Binder design against a VRR-NUC domain-containing protein from Thermodesulfobacteriota

Target sequence: MKNQTPLESWEQEQFFRWVISNQIRIPELQLANGSMNGIRVSPSLRARLKGQGLRPGVPDIDLPVRRGECCGLRIEMKRKAGGTVSAEQKRFHELLRSQGYRVEVCRGWREAVAVVRDYLGV

Starting binder sequence: MTEEERFQKVKQELIKIYKKYKKKMEKIEEKYEEKAQKNGENEEDAREEIEEMMKAYKKFLKAVEKVERKYLKNSKGSGGNFYILLFVIMQNQ

Folding the sequences together gives this model.
Amino acid sequence: MKNQTPLESWEQEQFFRWVISNQIRIPELQLANGSMNGIRVSPSLRARLKGQGLRPGVPDIDLPVRRGECCGLRIEMKRKAGGTVSAEQKRFHELLRSQGYRVEVCRGWREAVAVVRDYLGV
Amino acid sequence: MTEEERFQKVKQELIKIYKKYKKKMEKIEEKYEEKAQKNGENEEDAREEIEEMMKAYKKFLKAVEKVERKYLKNSKGSGGNFYILLFVIMQNQ
């Protein structure tokens, strides 16, 4: 069985377990939050979520903490192997960068942790 | 016990609780860094590290809740001063 590469959703779950367990000693992590774009839901619920502002291309992870010239950090989570950045994601990333956000694509939760540590200086 | 004496006692309890949690997190990081150096990167070890960190965090929360209950039981005011104190302690450690 060669389906050993974890899904993006699993990677995001491990990342947030790291966030939650560390948010006491790294208080900025209390602001970290995740997008629900990848959650499988009924068509009626998805339509409702879109009506309430769910947008394609929004990065999976938001850390709305200022550092240097950046007004925040956004992370697109990908599995370690496979997965591509869609055209909608690329467009949204460009818009975010134009507003002063740092935007990173991370393959796996450990890479996302390293990016967050680098961004916060911890 | 005076209000000031109670405040200082609560402060000292919170400092001890936070330092214990912080030390445990550091030991967890050291343990798994050593494992990675010996055995290379390993998804099971990474998962175990997160589980240990979550356990340390939950233990910290339970200890803080005990102190909070004692503080509110003996305090006339809201719990706002308690959380301000906790936040200041975390920032200074």

All structures and binding outcomes here are computational predictions, and none has been measured.

Round 1. The binder's tyrosine 18 changes to phenylalanine and lysine 76 to proline. Predicted binding is improved, and this design becomes the incumbent, the best so far. Phe18, in the first helix, keeps tyrosine's contact with target Ile24 and also rests against Arg25, so the hydroxyl seems dispensable. Position 76 lies in a loop away from the interface. Proline could stiffen that loop, and either mutation may account for the gain.

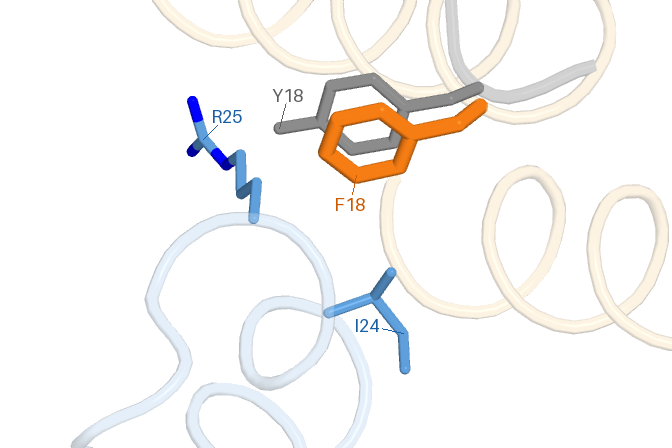
Tyrosine 18 to phenylalanine beside target Ile24 and Arg25, with the old side chain gray, the new one orange and target residues blue. These views use one predicted model apiece and draw its polar contacts as dashes; the description keeps to bonds found in a majority of the models.

Round 2. Tyrosine 21 becomes phenylalanine, methionine 25 lysine and glutamate 29 glycine. Predicted binding is sharply reduced, and the variant cannot be placed reliably on the target. In the incumbent, all three lie along the first helix and meet target Arg25. Tyr21 also hydrogen-bonds to the backbone of Ser21, and Glu29 pairs with Arg117. Losing a hydroxyl and an acid while adding positive charge plausibly suits this basic patch poorly.

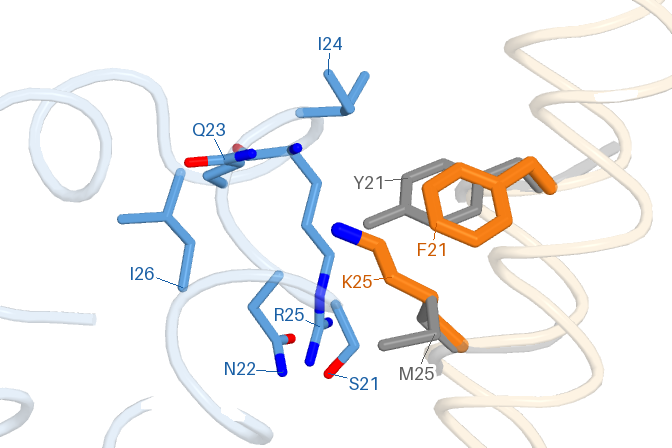
Tyrosine 21 to phenylalanine and methionine 25 to lysine, with the variant laid onto the earlier pose beside target Ser21 through Ile26.

Round 3. Isoleucine 50 changes to valine, glutamate 51 to aspartate and phenylalanine 82 to leucine. The result is improved predicted binding and a new incumbent, which retains the round 1 mutations. In the second helix, Val50 still nestles against target Arg17, Trp18 and Trp109, and Asp51 keeps the salt bridge to Arg17. Position 82 stays off the interface. Elsewhere, binder Glu43 gains a hydrogen bond to Trp109 and Met54 reaches Ile20, while Phe18 lets go of Arg25. Shorter side chains may seat the helix better, though no mutation is tested alone.

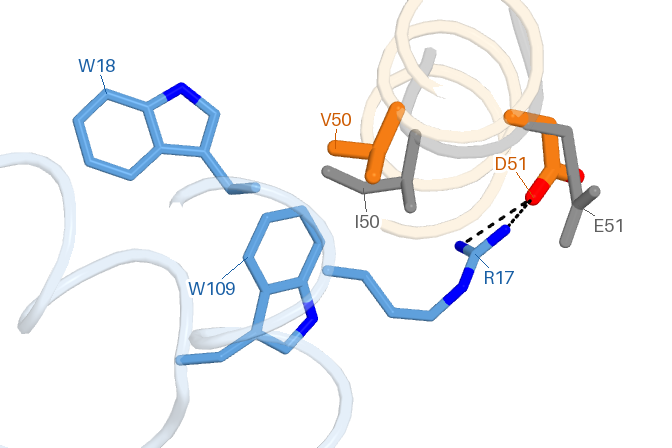
Isoleucine 50 to valine and glutamate 51 to aspartate, with target Arg17, Trp18 and Trp109.

Round 4. Alanine 46 becomes aspartate and valine 50 glycine. Predicted binding is greatly reduced. Asp46 remains against target Trp109, hydrogen-bonds to it and forms salt bridges with Lys80 and Arg110, but binder Glu41 and Glu43 lose their original salt bridges. Gly50 gives up both tryptophans and only grazes Arg17. The new charge pairs may merely replace old ones, while glycine removes hydrophobic surface and tends to destabilize helices.

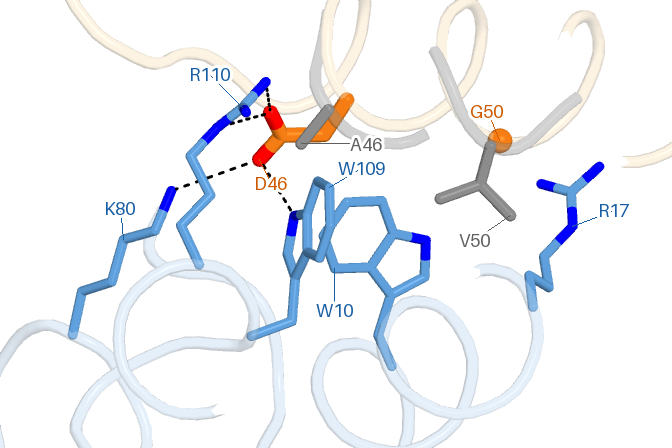
Alanine 46 to aspartate and valine 50 to glycine near target Arg17, Lys80, Trp109 and Arg110, with the old binder laid onto the new pose.

Round 5. With glutamate 49 changed to glutamine and tyrosine 57 to phenylalanine, predicted binding is reduced. Neither residue at 49 makes a lasting contact. Phe57 still covers target Ile20, Ser21 and Ile24 but cannot make tyrosine's hydrogen bond to Gln23. That bond is the visible loss, although removing a negative charge near a basic surface could also matter.

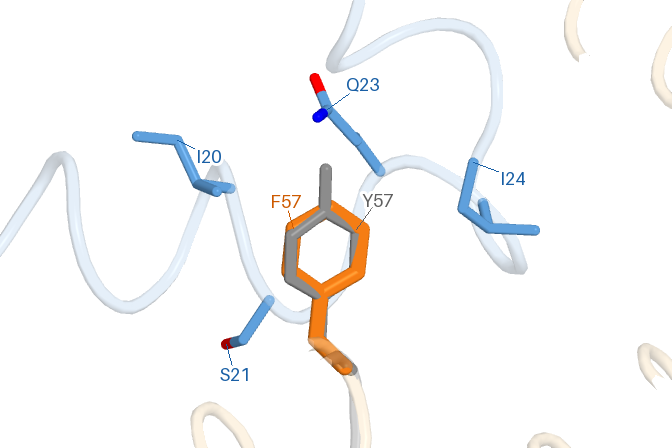
Tyrosine 57 to phenylalanine, with target Ile20, Ser21, Gln23 and Ile24.

Round 6. Glutamate 43 becomes arginine, alanine 46 aspartate and arginine 47 glutamate. Predicted binding is much reduced, and the binder shifts on the target. Arg43 loses glutamate's links to target Lys80 and Trp109, Asp46 sits clear of the surface, and Glu47 leaves Trp10 and just brushes Arg17. Even binder Tyr21, on the first helix, loses its backbone hydrogen bond. Rearranging charges in this stretch appears to unsettle the whole interface.

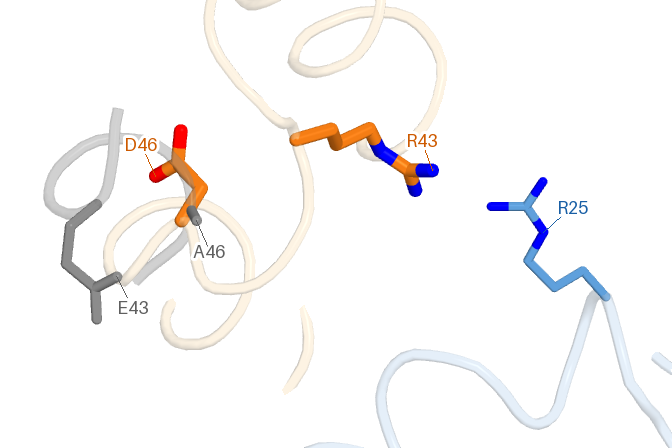
Glutamate 43 to arginine and alanine 46 to aspartate, with target Arg25 drawn and the old binder laid onto the new pose.

Round 7. Glutamate 43 changes to arginine, methionine 53 to glycine and tyrosine 57 to phenylalanine. A large reduction in predicted binding follows, with no dependable placement of the binder. The mutations remove the groups that bond to target Lys80, Trp109 and Gln23. Met53 only skims Trp18, Ser21, Asn22 and Arg25 in the incumbent, but glycine there may weaken the second helix. The individual costs cannot be separated.

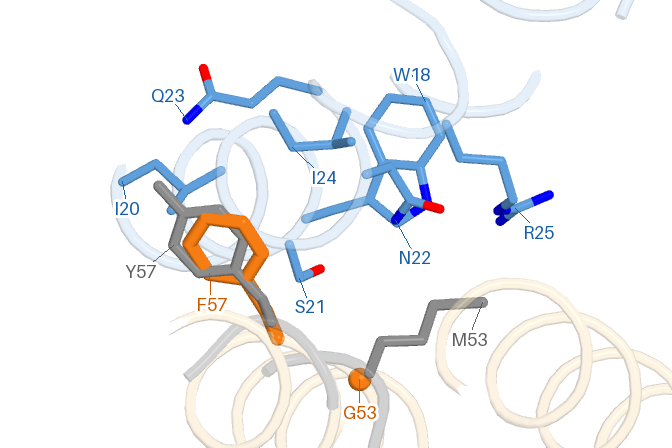
Tyrosine 57 to phenylalanine and methionine 53 to glycine, with target Trp18 and Ile20 through Arg25.

Round 8. Glutamate 26 becomes aspartate, alanine 36 valine and glycine 77 aspartate. Predicted binding is essentially unchanged, so the incumbent stays. Positions 36 and 77 remain off the interface, while Asp26 gains a salt bridge to target Arg25. Binder Glu29 already pairs with that arginine, which may be why another partner brings no evident benefit.

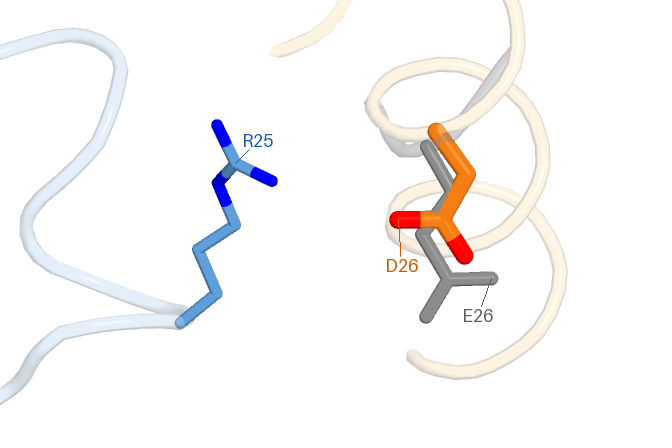
Glutamate 26 to aspartate, with target Arg25.

Round 9. Changing tyrosine 21 to phenylalanine and valine 50 to glycine leaves predicted binding greatly reduced. Phe21 keeps target Arg25 but loses Ile24 and the hydrogen bond to the Ser21 backbone. Gly50 again abandons the tryptophans. Binder Tyr57 also slips off Ile24, and Glu43 loses Trp109 and comes near the like-charged target Glu11. Both contacting helices seem to lose their grip.

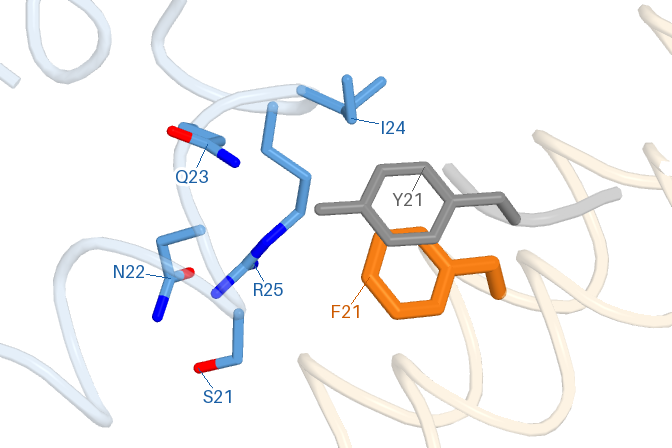
Tyrosine 21 to phenylalanine, with target Ser21 through Arg25.

Round 10. Alanine 46 becomes aspartate and arginine 47 glutamate. Predicted binding is again heavily reduced. Glu47 trades contact with target Trp10 for a salt bridge to Arg17, while Asp46 comes away from Trp109 and Arg110. Binder Glu41 and Glu43 lose their bonds to the target too. Glu43 is unmutated here, so the charge reversal at that position in round 6 is not needed to disrupt this patch.

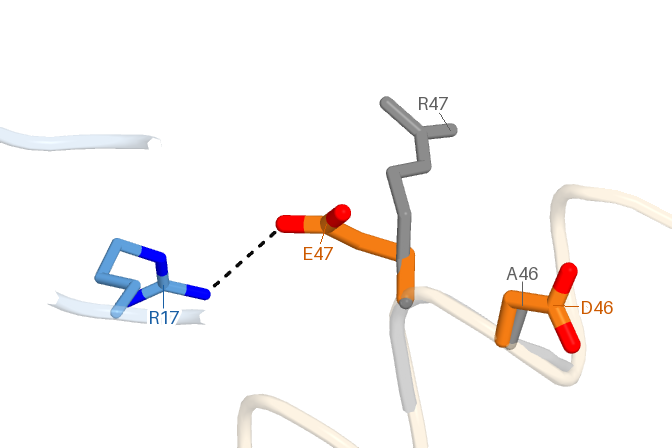
Arginine 47 to glutamate and alanine 46 to aspartate, with target Arg17 and the old binder laid onto the new pose.

Round 11. Tyrosine 21 changes to histidine, methionine 25 to leucine and methionine 54 to threonine. Together they give strongly reduced predicted binding. His21 touches target Ile24 but loses Arg25 and the backbone hydrogen bond, while Leu25 preserves methionine's contacts with Asn22 and Arg25. Thr54 hydrogen-bonds to Arg17 but no longer lies across Arg17, Ile20 and Ser21. The shorter, polar replacements at 21 and 54 probably cover the target less well.

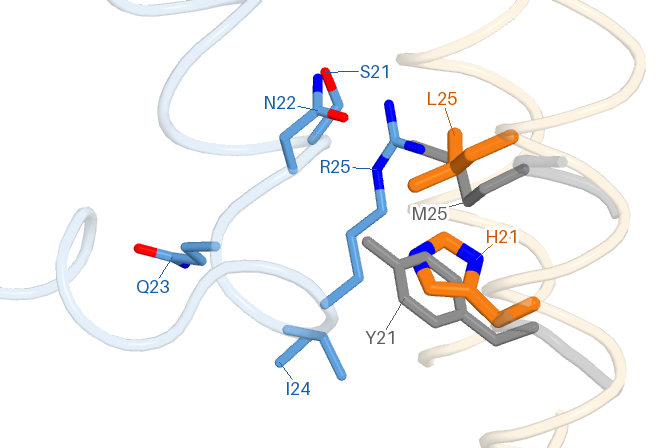
Tyrosine 21 to histidine and methionine 25 to leucine, with target Ser21 through Arg25.

Round 12. Alanine 46 becomes aspartate and glutamate 49 glutamine. Predicted binding is reduced by a wide margin. The new contacts look attractive: Asp46 pairs with target Lys80 and Arg110, and Gln49 hydrogen-bonds to Arg110. However, binder Glu43 loses its bond to Trp109 and Val50 separates from Trp18. Aspartate may fit poorly where alanine sits, though the contacts do not fully explain so large a drop.

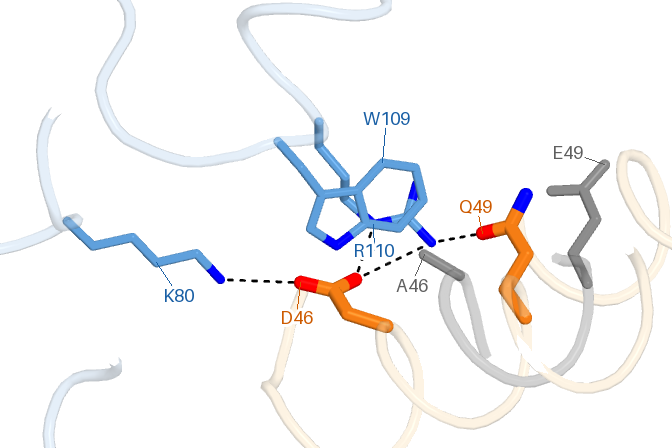
Alanine 46 to aspartate and glutamate 49 to glutamine, with target Lys80, Trp109 and Arg110.

Round 13. Tyrosine 21 changes to isoleucine, glutamate 29 to tyrosine and loop residue glutamate 41 to asparagine. The variant shows severely reduced predicted binding. Ile21 loses the backbone hydrogen bond and scarcely reaches target Ile24. Tyr29 offers a hydrogen bond to Arg117 in place of salt bridges to Arg25 and Arg117, and Asn41 has only a glancing contact with Arg110. Neutral groups seem poor substitutes for these acids, though losing Tyr21 could account for much of the fall.

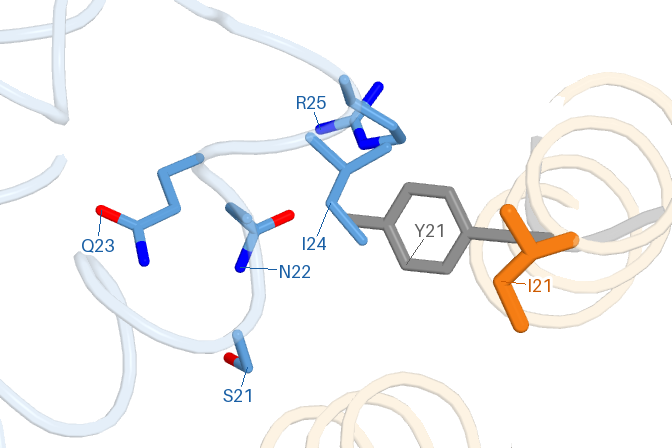
Tyrosine 21 to isoleucine, with target Ser21 through Arg25.

Round 14. Alanine 46 becomes aspartate and tyrosine 83 valine. Predicted binding is reduced. Position 83, in the third helix, is off the interface before and after. Asp46 again pairs with target Lys80 and Arg110, and binder Glu49 joins Arg110, but Glu41 loses that arginine and Glu43 its bond to Trp109. Every Asp46 variant so far fares worse, with or without salt bridges, suggesting that this spot prefers a small, uncharged side chain.

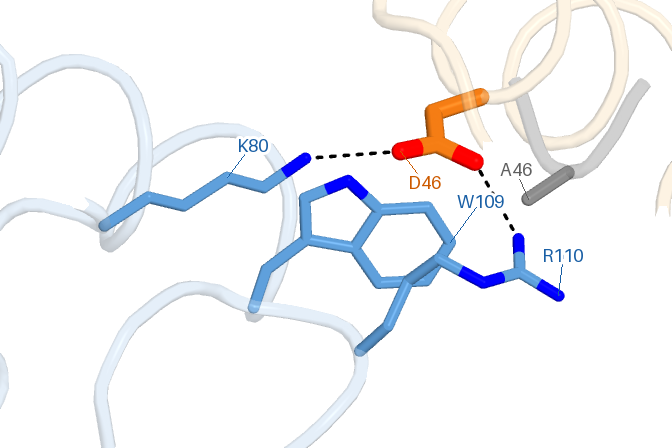
Alanine 46 to aspartate, with target Lys80, Trp109 and Arg110.

Round 15. When glutamate 43 changes to arginine and valine 50 to glycine, predicted binding is reduced. Arg43 leaves target Lys80 and Trp109 for Trp10, which binder Arg47 no longer touches. Binder Glu41 switches from Arg110 to Lys80, and Gly50 once more keeps only a faint contact with Arg17. These exchanges apparently cannot make up for the missing acid and hydrophobic side chain.

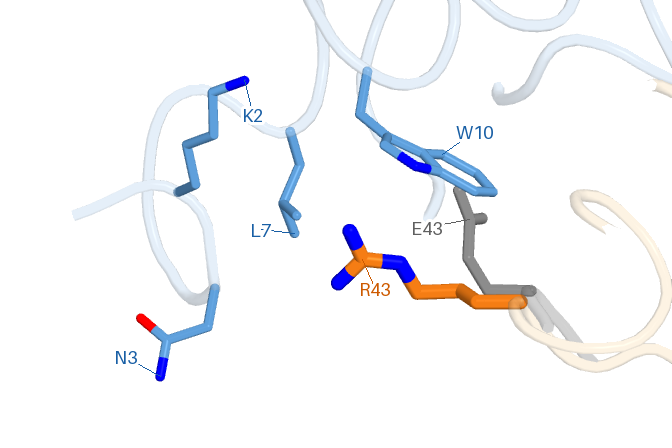
Glutamate 43 to arginine near target Lys2, Asn3, Leu7 and Trp10, with the old binder laid onto the new pose.

Round 16. Methionine 25 becomes leucine and methionine 54 glutamine. Predicted binding is far lower. Leu25 keeps target Arg25 but loses Asn22. Gln54 hydrogen-bonds to Arg17 and makes a backbone hydrogen bond with Ser21, yet methionine's nonpolar coverage, including Ile20, is gone. As in round 11, polar bonds seem a poor trade at 54, although both variants carry Leu25, which may share the cost.

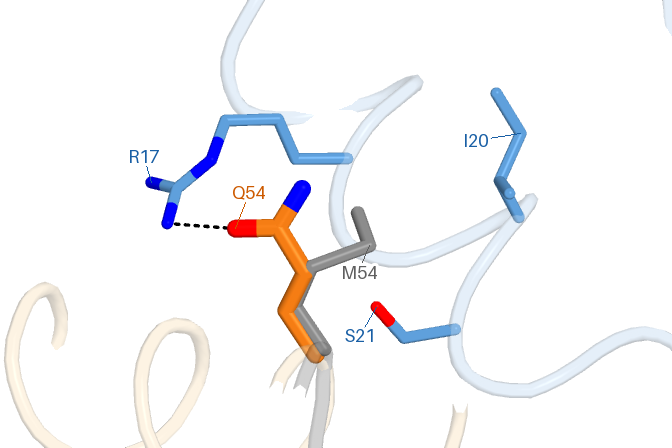
Methionine 54 to glutamine, with target Arg17, Ile20 and Ser21.

Round 17. Lysine 22 changes to tryptophan and glutamate 43 to phenylalanine. The outcome is reduced predicted binding. Trp22 adds contact with target Arg25 where lysine had none, and Phe43 leans on Pro6 instead of bonding to Lys80 and Trp109. Binder Glu41 loses Arg110 as Glu49 gains it, and Val50 cedes Trp18 to Met53. Added aromatic surface does not appear to compensate for Glu43's polar links.

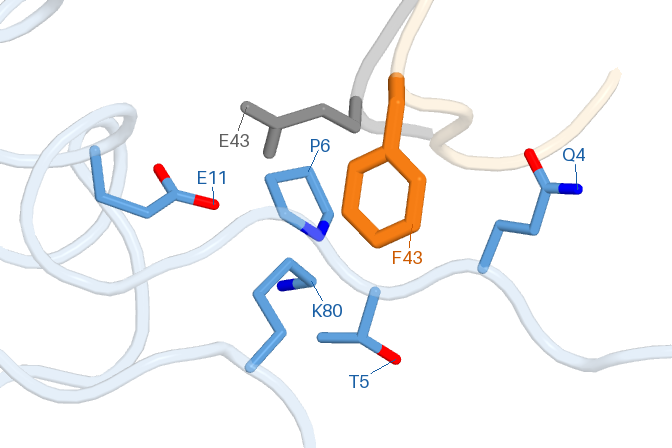
Glutamate 43 to phenylalanine near target Pro6, Glu11 and Lys80, with the old binder laid onto the new pose.

The best design overall is the round 3 incumbent, carrying Phe18, Val50, Asp51, Pro76 and Leu82. Its predicted binding is greatly improved over the start, and its interface is modelled with confidence.

Final binder sequence: MTEEERFQKVKQELIKIFKKYKKKMEKIEEKYEEKAQKNGENEEDAREEVDEMMKAYKKFLKAVEKVERKYLKNSPGSGGNLYILLFVIMQNQ

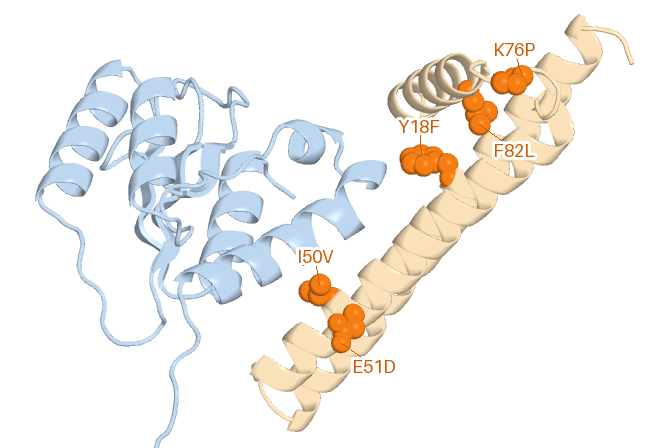
The whole final complex, with the target pale blue, the binder pale orange and side chains that differ from the start as orange spheres.

The predictions favor a binder that covers the target's exposed hydrophobic residues and places acids beside its basic ones. Binder Phe18, Tyr21, Tyr57, Phe60 and Met90 surround target Ile24. Tyrosine is favored at 21 and 57, where it adds hydrogen bonds to the target's Ser21 backbone and Gln23. Along the second helix, the preferred pattern is a small alanine at 46 against Trp109, a compact hydrophobe at 50 against Trp18 and Trp109, and methionine at 54 across Arg17, Ile20 and Ser21. Binder Met25 and Arg47 add contact with Arg25 and Trp10, respectively. The acids complete the fit: Glu29 pairs with target Arg25 and Arg117, Glu41 with Arg110, Glu43 with Lys80 and Asp51 with Arg17.

These preferences are inferred from combined mutations, but the predictions consistently disfavor variants that replace Tyr21, Glu43 or Tyr57, or that put aspartate at 46, glycine at 50 or a polar residue at 54. They give no support to adding a salt bridge or hydrogen bond at the expense of the existing fit.